# Mutating a nanobody against succinate dehydrogenase

Target, succinate dehydrogenase: MRKILLLTLLLAACSTQSQDAIARGAARSTVTKIVVDRFPGAPVEPVLDCVIDNASATQIYALAADTIGGPTESSIQIVADVVQKPETITCLSTTGLAAVLSGAGA

Starting nanobody, numbered sequentially along the chain: DVQLQASGGGSVQAGGSLRLSCVASQNISSFVFTGWYRQVPGSQRERVALIYNGGTSYAGSVEGRFTISRDNAKNSIYLQMNNLKPEDSAVYYCRAYTRNDYWGQGTQVTVSS

Predicted structure:
């Protein structure tokens, strides 16, 4: 029965994508708290996009795991590490958010 | 709905070892991640170790001394804690994250010098 085979394949793909999407959403929540706390008045969404798009899987899951409570030192360090990546610097510079790069005006 | 039962805490002298266990009521391979957290009175819970499909992560203070693992057949997550220090004394909680967030009951770890 071809419909059963197709359903099985779709479920496997959706499960993997669903887990990754849930982790990225949770990580986005953690980064939001950090950006709001440390850079009040910054445009939150473009910064989130740059950080989430350039974080490694290890960094995404660690950020996702810190969705409870306020920002942790571990999560703040992860965001700082991601912001210092060349890809993230390019992302922030292209969107006019270079001030997030530690205020060097660079 | 997920239920988590943590166990394996106790008292040990510095330099000793303990193994914490957390048994889940559902298939743990479907969780987005599982992990161990710890809390001392008056502080926030801190993440100790995390396991997910594709990797693990540790707090810097425990890296090299603690190992998280899982056994899908037993629906269990473990934390092997070696070279324990008095600073590791806390209530340890296991956590499972899916669409919802689930926590086990704490298990006390006490490390005496």
């Amino acid at each position: 029965m071809r419909k059963i085979l197709l359903l099985t394949l779709l479920l496997a793909a959706c499960s993997t994508q669903s887990q990754d999407a849930i982790a990225r959403g949770a990580a986005r929540s953690t980064v939001t708290k950090i950006v709001v706390d440390r850079f009040p008045g910054a445009p939150v969404e473009p910064v989130l996009d740059c950080v989430i798009d350039n974080a490694s899987a290890t960094q995404i899951y660690a950020l996702a795991a810190d969705t409870i409570g306020g920002p942790t030192e571990s999560s703040i360090q992860i965001v700082a590490d991601v912001v210092q990546k060349p890809e993230t610097i390019t992302c922030l510079s292209t969107t006019g958010l270079a001030a997030v790069l530690s205020g060097a005006g660079a | 709905d997920v239920q988590l039962q943590a166990s394996g805490g106790g008292s040990v002298q510095a330099g000793g070892s303990l193994r914490l266990s957390c048994v889940a009521s559902q298939n743990i391979s479907s969780f987005v991640f599982t992990g161990w957290y710890r809390q001392v009175p008056g502080s926030q819970r801190e993440r100790v170790a995390l396991i997910y499909n594709g990797g693990t992560s540790y707090a810097g203070s425990v890296e090299g001394r603690f190992t998280i693992s899982r056994d899908n057949a037993k629906n269990s997550i473990y934390l092997q804690m070696n070279n324990l220090k008095p600073e590791d004394s806390a209530v340890y909680y296991c956590r499972a994250y899916t669409r919802n967030d689930y926590w086990g009951q704490g298990t006390q770890v006490t490390v005496s010098s």

All structures and binding changes here are computed predictions, not laboratory measurements.

## Design 1: Phe33Ile and Thr98Asn

What would you anticipate from isoleucine in place of Phe33 and asparagine in place of Thr98?

Prediction: A large decline in binding.

In the starting binder, Phe33 of CDR1 rests against target Tyr61, Ala64 and Ala65, while Thr98 of CDR3 only grazes target Ile22. The variant has no reliable pose. Isoleucine may cover that helical surface less well than a flat ring, but this pair cannot separate the two effects. The start remains the running best.

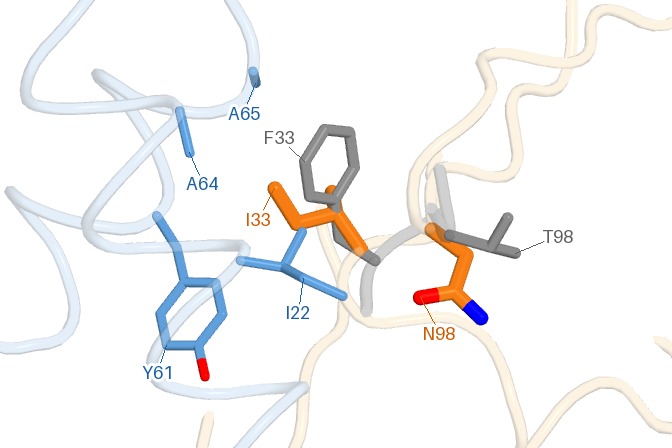
Phe33Ile and Thr98Asn near target Ile22, Tyr61, Ala64 and Ala65, with old side chains gray, new ones orange and target residues blue. Throughout, dashed lines are the polar contacts of just the one model drawn; the text counts only contacts that most of the models share.

## Design 2: Val32Trp and Arg99Tyr

With tryptophan in place of Val32 and tyrosine in place of Arg99, how does the binder compare with the running best?

Prediction: It binds far worse.

Val32 in CDR1 nestles against target Gln19, Ile22 and Ala23, and Arg99 in CDR3 meets the same Ile22. Two bulky rings may crowd this patch, although the variant cannot be placed with confidence. Both mutations are dropped.

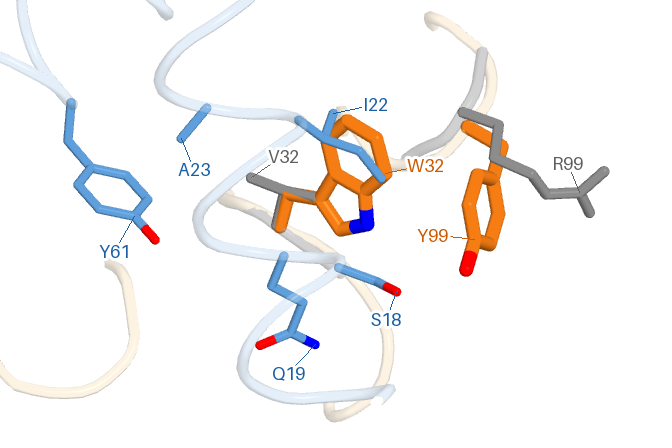
Val32Trp and Arg99Tyr laid onto the earlier pose, near target Gln19, Ile22 and Ala23.

## Design 3: Tyr52Val

Does valine in place of Tyr52 strengthen, weaken or preserve binding?

Prediction: It weakens binding greatly.

Tyr52 in CDR2 hydrogen-bonds to target Thr58 and lies against target Tyr61. Valine has no hydroxyl and probably too little reach to replace the ring. No dependable pose emerges, and tyrosine stays.

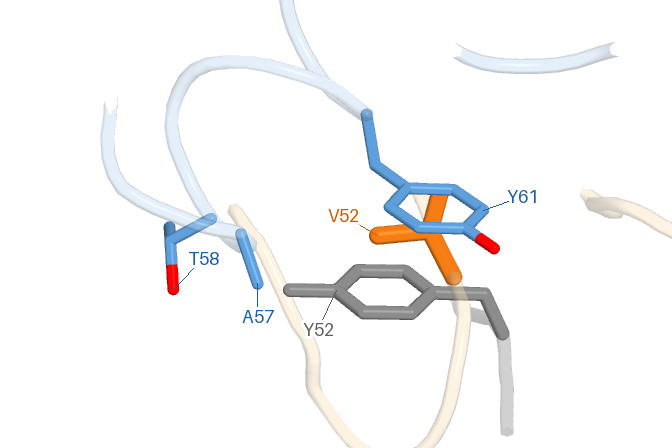
Tyr52Val laid onto the earlier pose, beside target Ala57, Thr58 and Tyr61.

## Design 4: Thr98Asn

Can a variant with only asparagine in place of Thr98 out-bind the running best?

Prediction: Yes, it can.

Threonine brushes target Ile22, whereas asparagine makes no lasting contact. Binder Tyr97 gains packing against target Thr67, and binder Tyr37 loses its hydrogen bond to the target's Ala65 backbone. These shifts do not clearly explain the gain. Asn98 is carried forward, and its success alone suggests that replacing Phe33 is what hurts design 1.

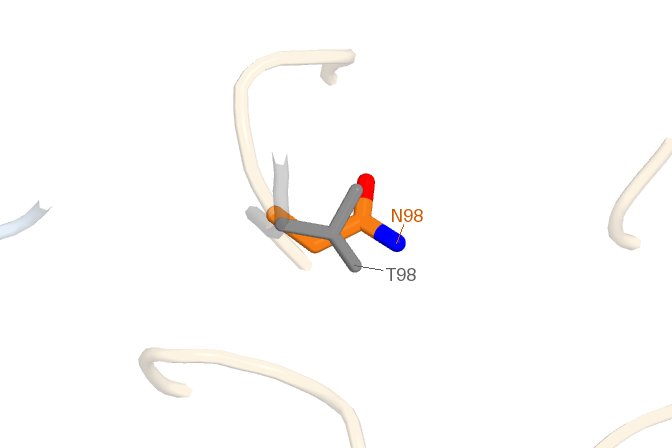
Thr98Asn, with no target residue close enough to draw.

## Design 5: Arg95Ser

What's the verdict on serine in place of Arg95?

Prediction: Unfavorable, with weaker binding.

Arg95 in CDR3 donates a hydrogen bond to the target's Ala65 backbone. Serine seems too short to do so, and only skims target Ile68. Binder Phe33 and Trp103 gain packing against that isoleucine, apparently without making up the loss. Arginine stays.

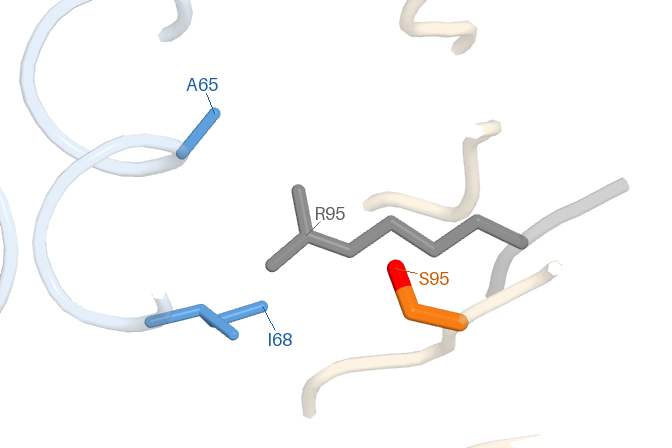
Arg95Ser near target Ala65 and Ile68.

## Design 6: Tyr52Trp

Is the binder improved by tryptophan in place of Tyr52?

Prediction: It appears so.

In the running best, Tyr52 leans on target Tyr61. Tryptophan spans both that residue and target Thr58, so its broader ring probably covers the helix better, consistent with the poor result for small valine. Binder Tyr37 regains its bond to the target's Ala65 backbone, while binder Tyr97 and Asp101 lose contact with target Thr67 and Ile68, respectively. Trp52 joins Asn98 in the running best.

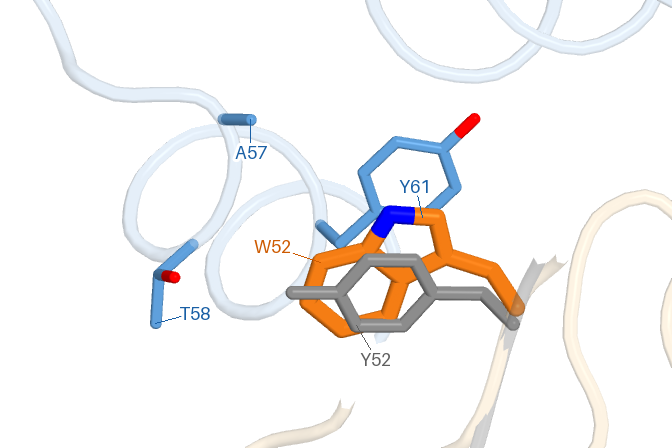
Tyr52Trp beside target Ala57, Thr58 and Tyr61.

## Design 7: Val32Leu

What would you expect from leucine in place of Val32?

Prediction: A decline in binding.

Leucine keeps valine's contacts with target Ile22 and Ala23 but trades target Gln19 for Tyr61. Hydrogen bonds vanish between the binder's Phe31 backbone and target Gln19, and between binder Tyr37 and target Ala65. Binder Phe33 also loses target Ala64. The longer side chain may nudge its neighbors out of position, so valine stays.

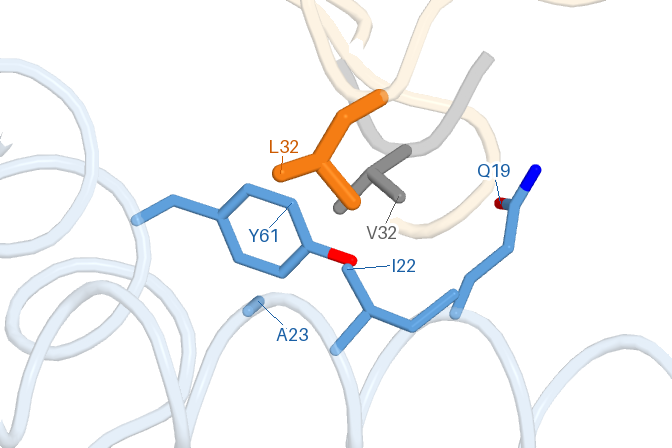
Val32Leu among target Gln19, Ile22, Ala23 and Tyr61.

## Design 8: Trp52Val

How does a binder with valine in place of Trp52 compare with the running best?

Prediction: It binds far worse.

The ring covering target Thr58 and Tyr61 is gone, and no trustworthy pose remains. As in design 3, hydrophobicity alone seems insufficient without a broad surface. Tryptophan stays.

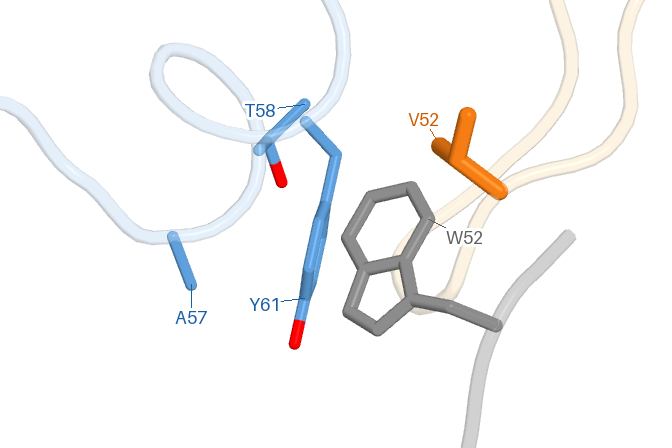
Trp52Val beside target Ala57, Thr58 and Tyr61.

## Design 9: Phe31Tyr and Leu50Asp

Do tyrosine in place of Phe31 and aspartate in place of Leu50 strengthen, weaken or preserve binding?

Prediction: Together they weaken it greatly.

Phe31 in CDR1 bonds to target Gln19 through its backbone, which tyrosine could also do. Leu50 in CDR2 covers target Ala65, where burying a charge would be costly. Aspartate is therefore the likelier cause, but neither mutation is isolated and the pose is uncertain. Neither is kept.

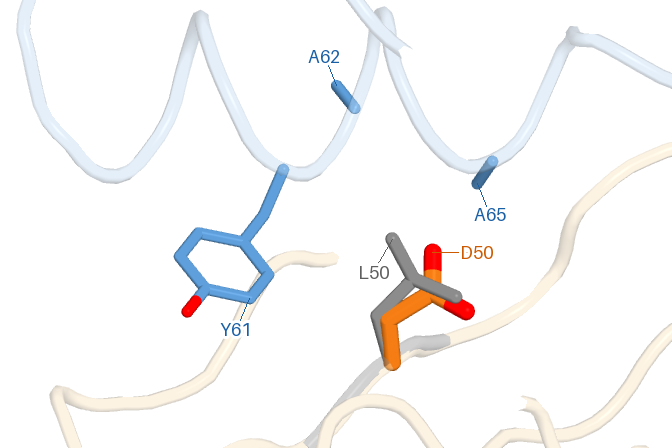
Leu50Asp laid onto the earlier pose, near target Tyr61, Ala62 and Ala65.

## Design 10: Asn53Tyr and Arg99Gly

Can a variant with tyrosine in place of Asn53 and glycine in place of Arg99 out-bind the running best?

Prediction: Yes, it can.

Asn53 in CDR2 hydrogen-bonds to target Gln19. Tyrosine instead lies against target Thr16 and Asp20 and hydrogen-bonds to the latter. Glycine gives up most of arginine's contact with target Ile22. Elsewhere, binder Tyr37 gains packing with target Ile68, and binder Leu50 with target Tyr61. Tyrosine's reach or glycine's flexibility could each help, so the credit belongs to the pair. Both are carried forward.

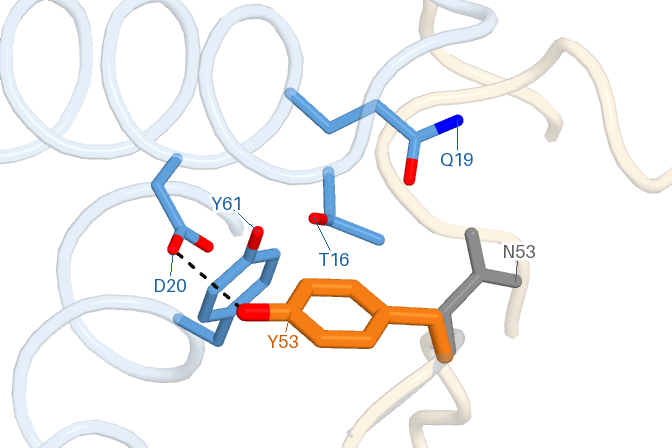
Asn53Tyr near target Thr16, Gln19 and Asp20, with the old binder laid onto the new pose.

## Design 11: Ser30Asn and Tyr97Phe

What's the verdict on asparagine in place of Ser30 and phenylalanine in place of Tyr97?

Prediction: Neutral, with binding about the same.

Either residue at position 30 in CDR1 only grazes target Gln19. In CDR3, phenylalanine keeps tyrosine's contact with target Ala26 and adds target Ile22, without evident benefit. Neither mutation is kept.

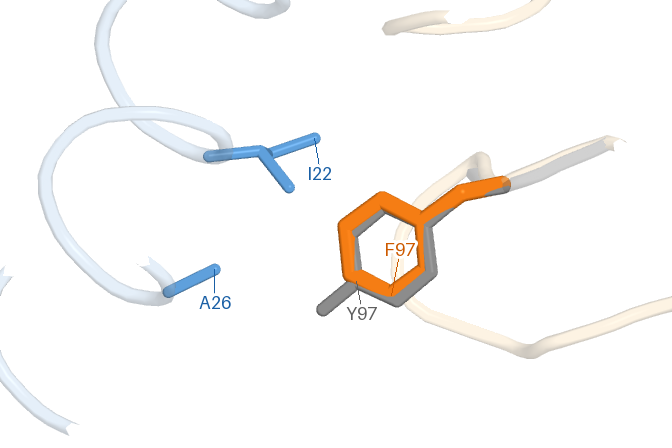
Tyr97Phe beside target Ile22 and Ala26.

## Design 12: Thr34Val and Tyr97Phe

Is the binder improved by valine in place of Thr34 and phenylalanine in place of Tyr97?

Prediction: It appears not; binding hardly changes.

Position 34 in CDR1 has no persistent target contact before or after, and binder Phe97 again meets target Ile22 and Ala26. The running best stands.

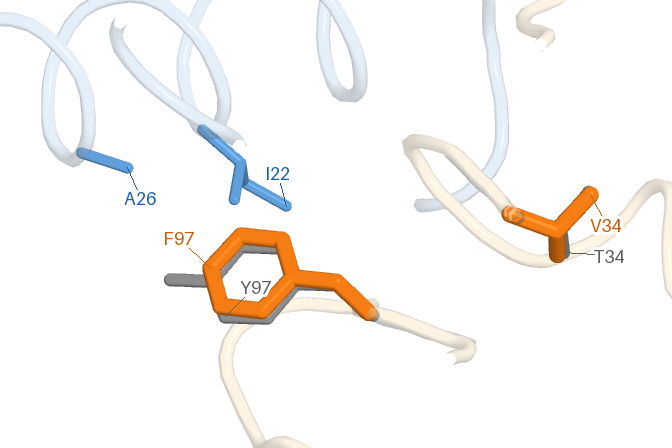
Tyr97Phe and Thr34Val, with target Ile22 and Ala26.

## Design 13: Gly99Ser

What would you anticipate from serine in place of Gly99?

Prediction: Essentially no change in binding.

Both small residues merely brush target Ile22, so the added hydroxyl seems to find no useful partner. Glycine stays.

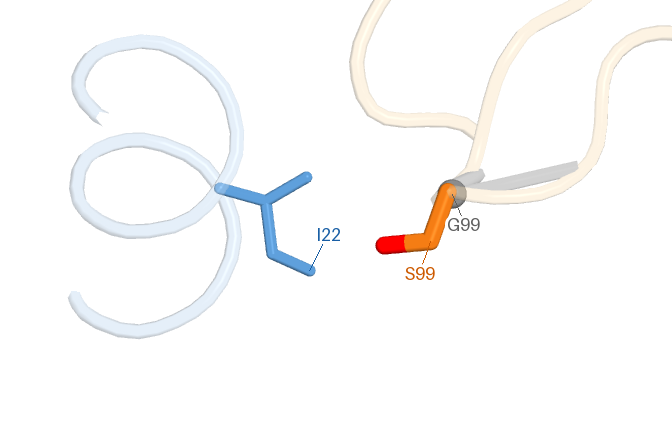
Gly99Ser near target Ile22.

## Design 14: Tyr53Arg

With arginine in place of Tyr53, how does the binder compare with the running best?

Prediction: It binds worse.

Arginine might seem a natural partner for target Asp20, yet no salt bridge appears. It keeps contact with target Thr16 and bonds to target Gln19, giving up tyrosine's packing and hydrogen bond with the aspartate. That loss plausibly explains the decline, and tyrosine stays.

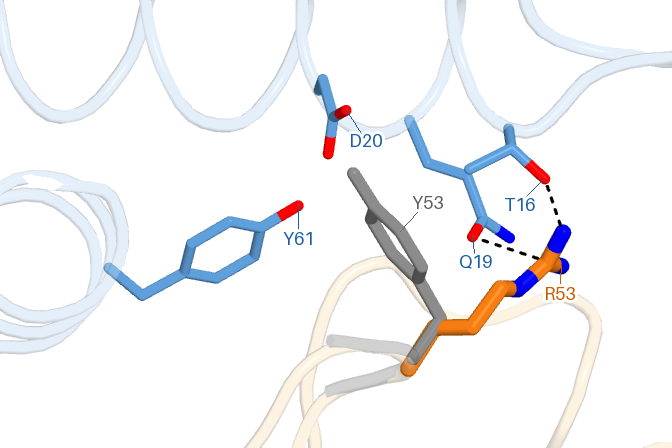
Tyr53Arg near target Thr16, Gln19 and Asp20.

## Design 15: Tyr97Phe

Can a variant with only phenylalanine in place of Tyr97 out-bind the running best?

Prediction: No, it ties.

The ring still meets target Ala26 and adds target Ile22. As designs 11 and 12 also suggest, the hydroxyl looks dispensable. The mutation is not carried forward.

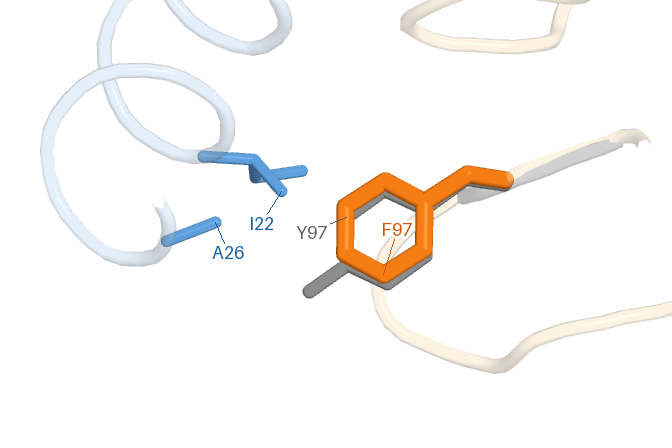
Tyr97Phe beside target Ile22 and Ala26.

## Design 16: Ile28Val and Thr34Val

What's the verdict on valine in place of both Ile28 and Thr34?

Prediction: Neutral, with comparable binding.

Neither CDR1 position engages the target consistently, before or after, which probably explains the tolerance. Neither mutation is kept.

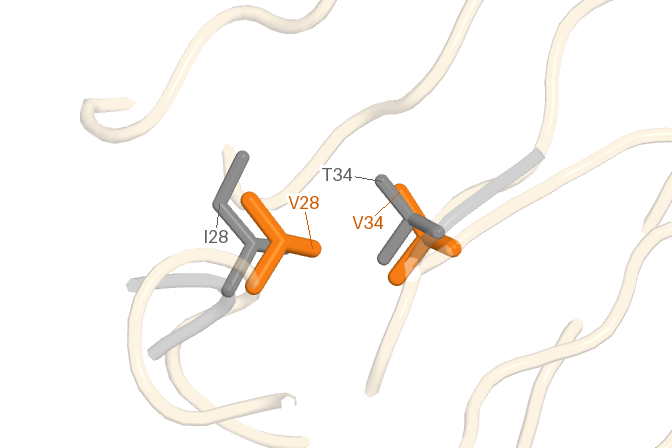
Ile28Val and Thr34Val, with no target residue close enough to draw.

## The overall best

Design 10 carries Trp52, Tyr53, Asn98 and Gly99. It is predicted to bind far better than the start, with moderate confidence in its modelled interface.

Final sequence: DVQLQASGGGSVQAGGSLRLSCVASQNISSFVFTGWYRQVPGSQRERVALIWYGGTSYAGSVEGRFTISRDNAKNSIYLQMNNLKPEDSAVYYCRAYNGNDYWGQGTQVTVSS

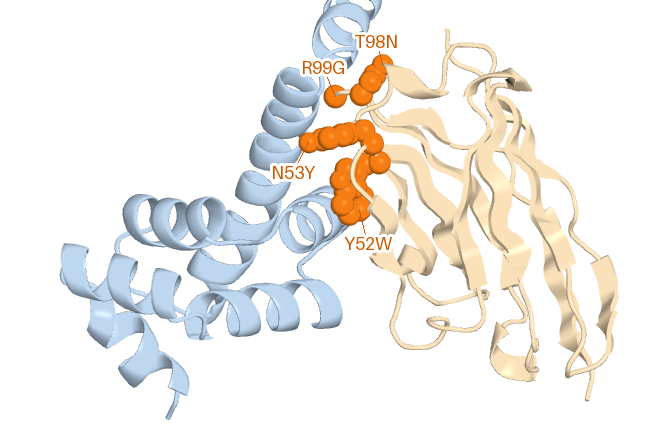
The final complex, with the target pale blue, the binder pale orange and side chains that differ from the start as orange spheres.

## What this target wants from a binder

The predictions favor aromatic residues in CDR2: tryptophan at 52 over target Thr58 and Tyr61, and tyrosine at 53 to reach target Thr16 and Asp20. They also favor a compact valine at 32 against target Gln19, Ile22 and Ala23, with hydrophobic binder Phe33 and Leu50 covering target Tyr61 and Ala65.

Polar contacts complete the modelled interface. Binder Arg95 bonds to target Thr67 and the Ala65 backbone. In the framework, which is untested by mutation, Tyr37 bonds to that same backbone, Arg47 forms a salt bridge with target Asp66, and Trp103 meets target Ile68. In CDR3, the predictions favor asparagine at 98 and accept tyrosine or phenylalanine at 97 and glycine or serine at 99.

They argue against valine at binder position 52, serine at 95, leucine at 32 and arginine at 53. Isoleucine at 33, tryptophan at 32 and aspartate at 50 also look risky, although that evidence comes from paired mutations.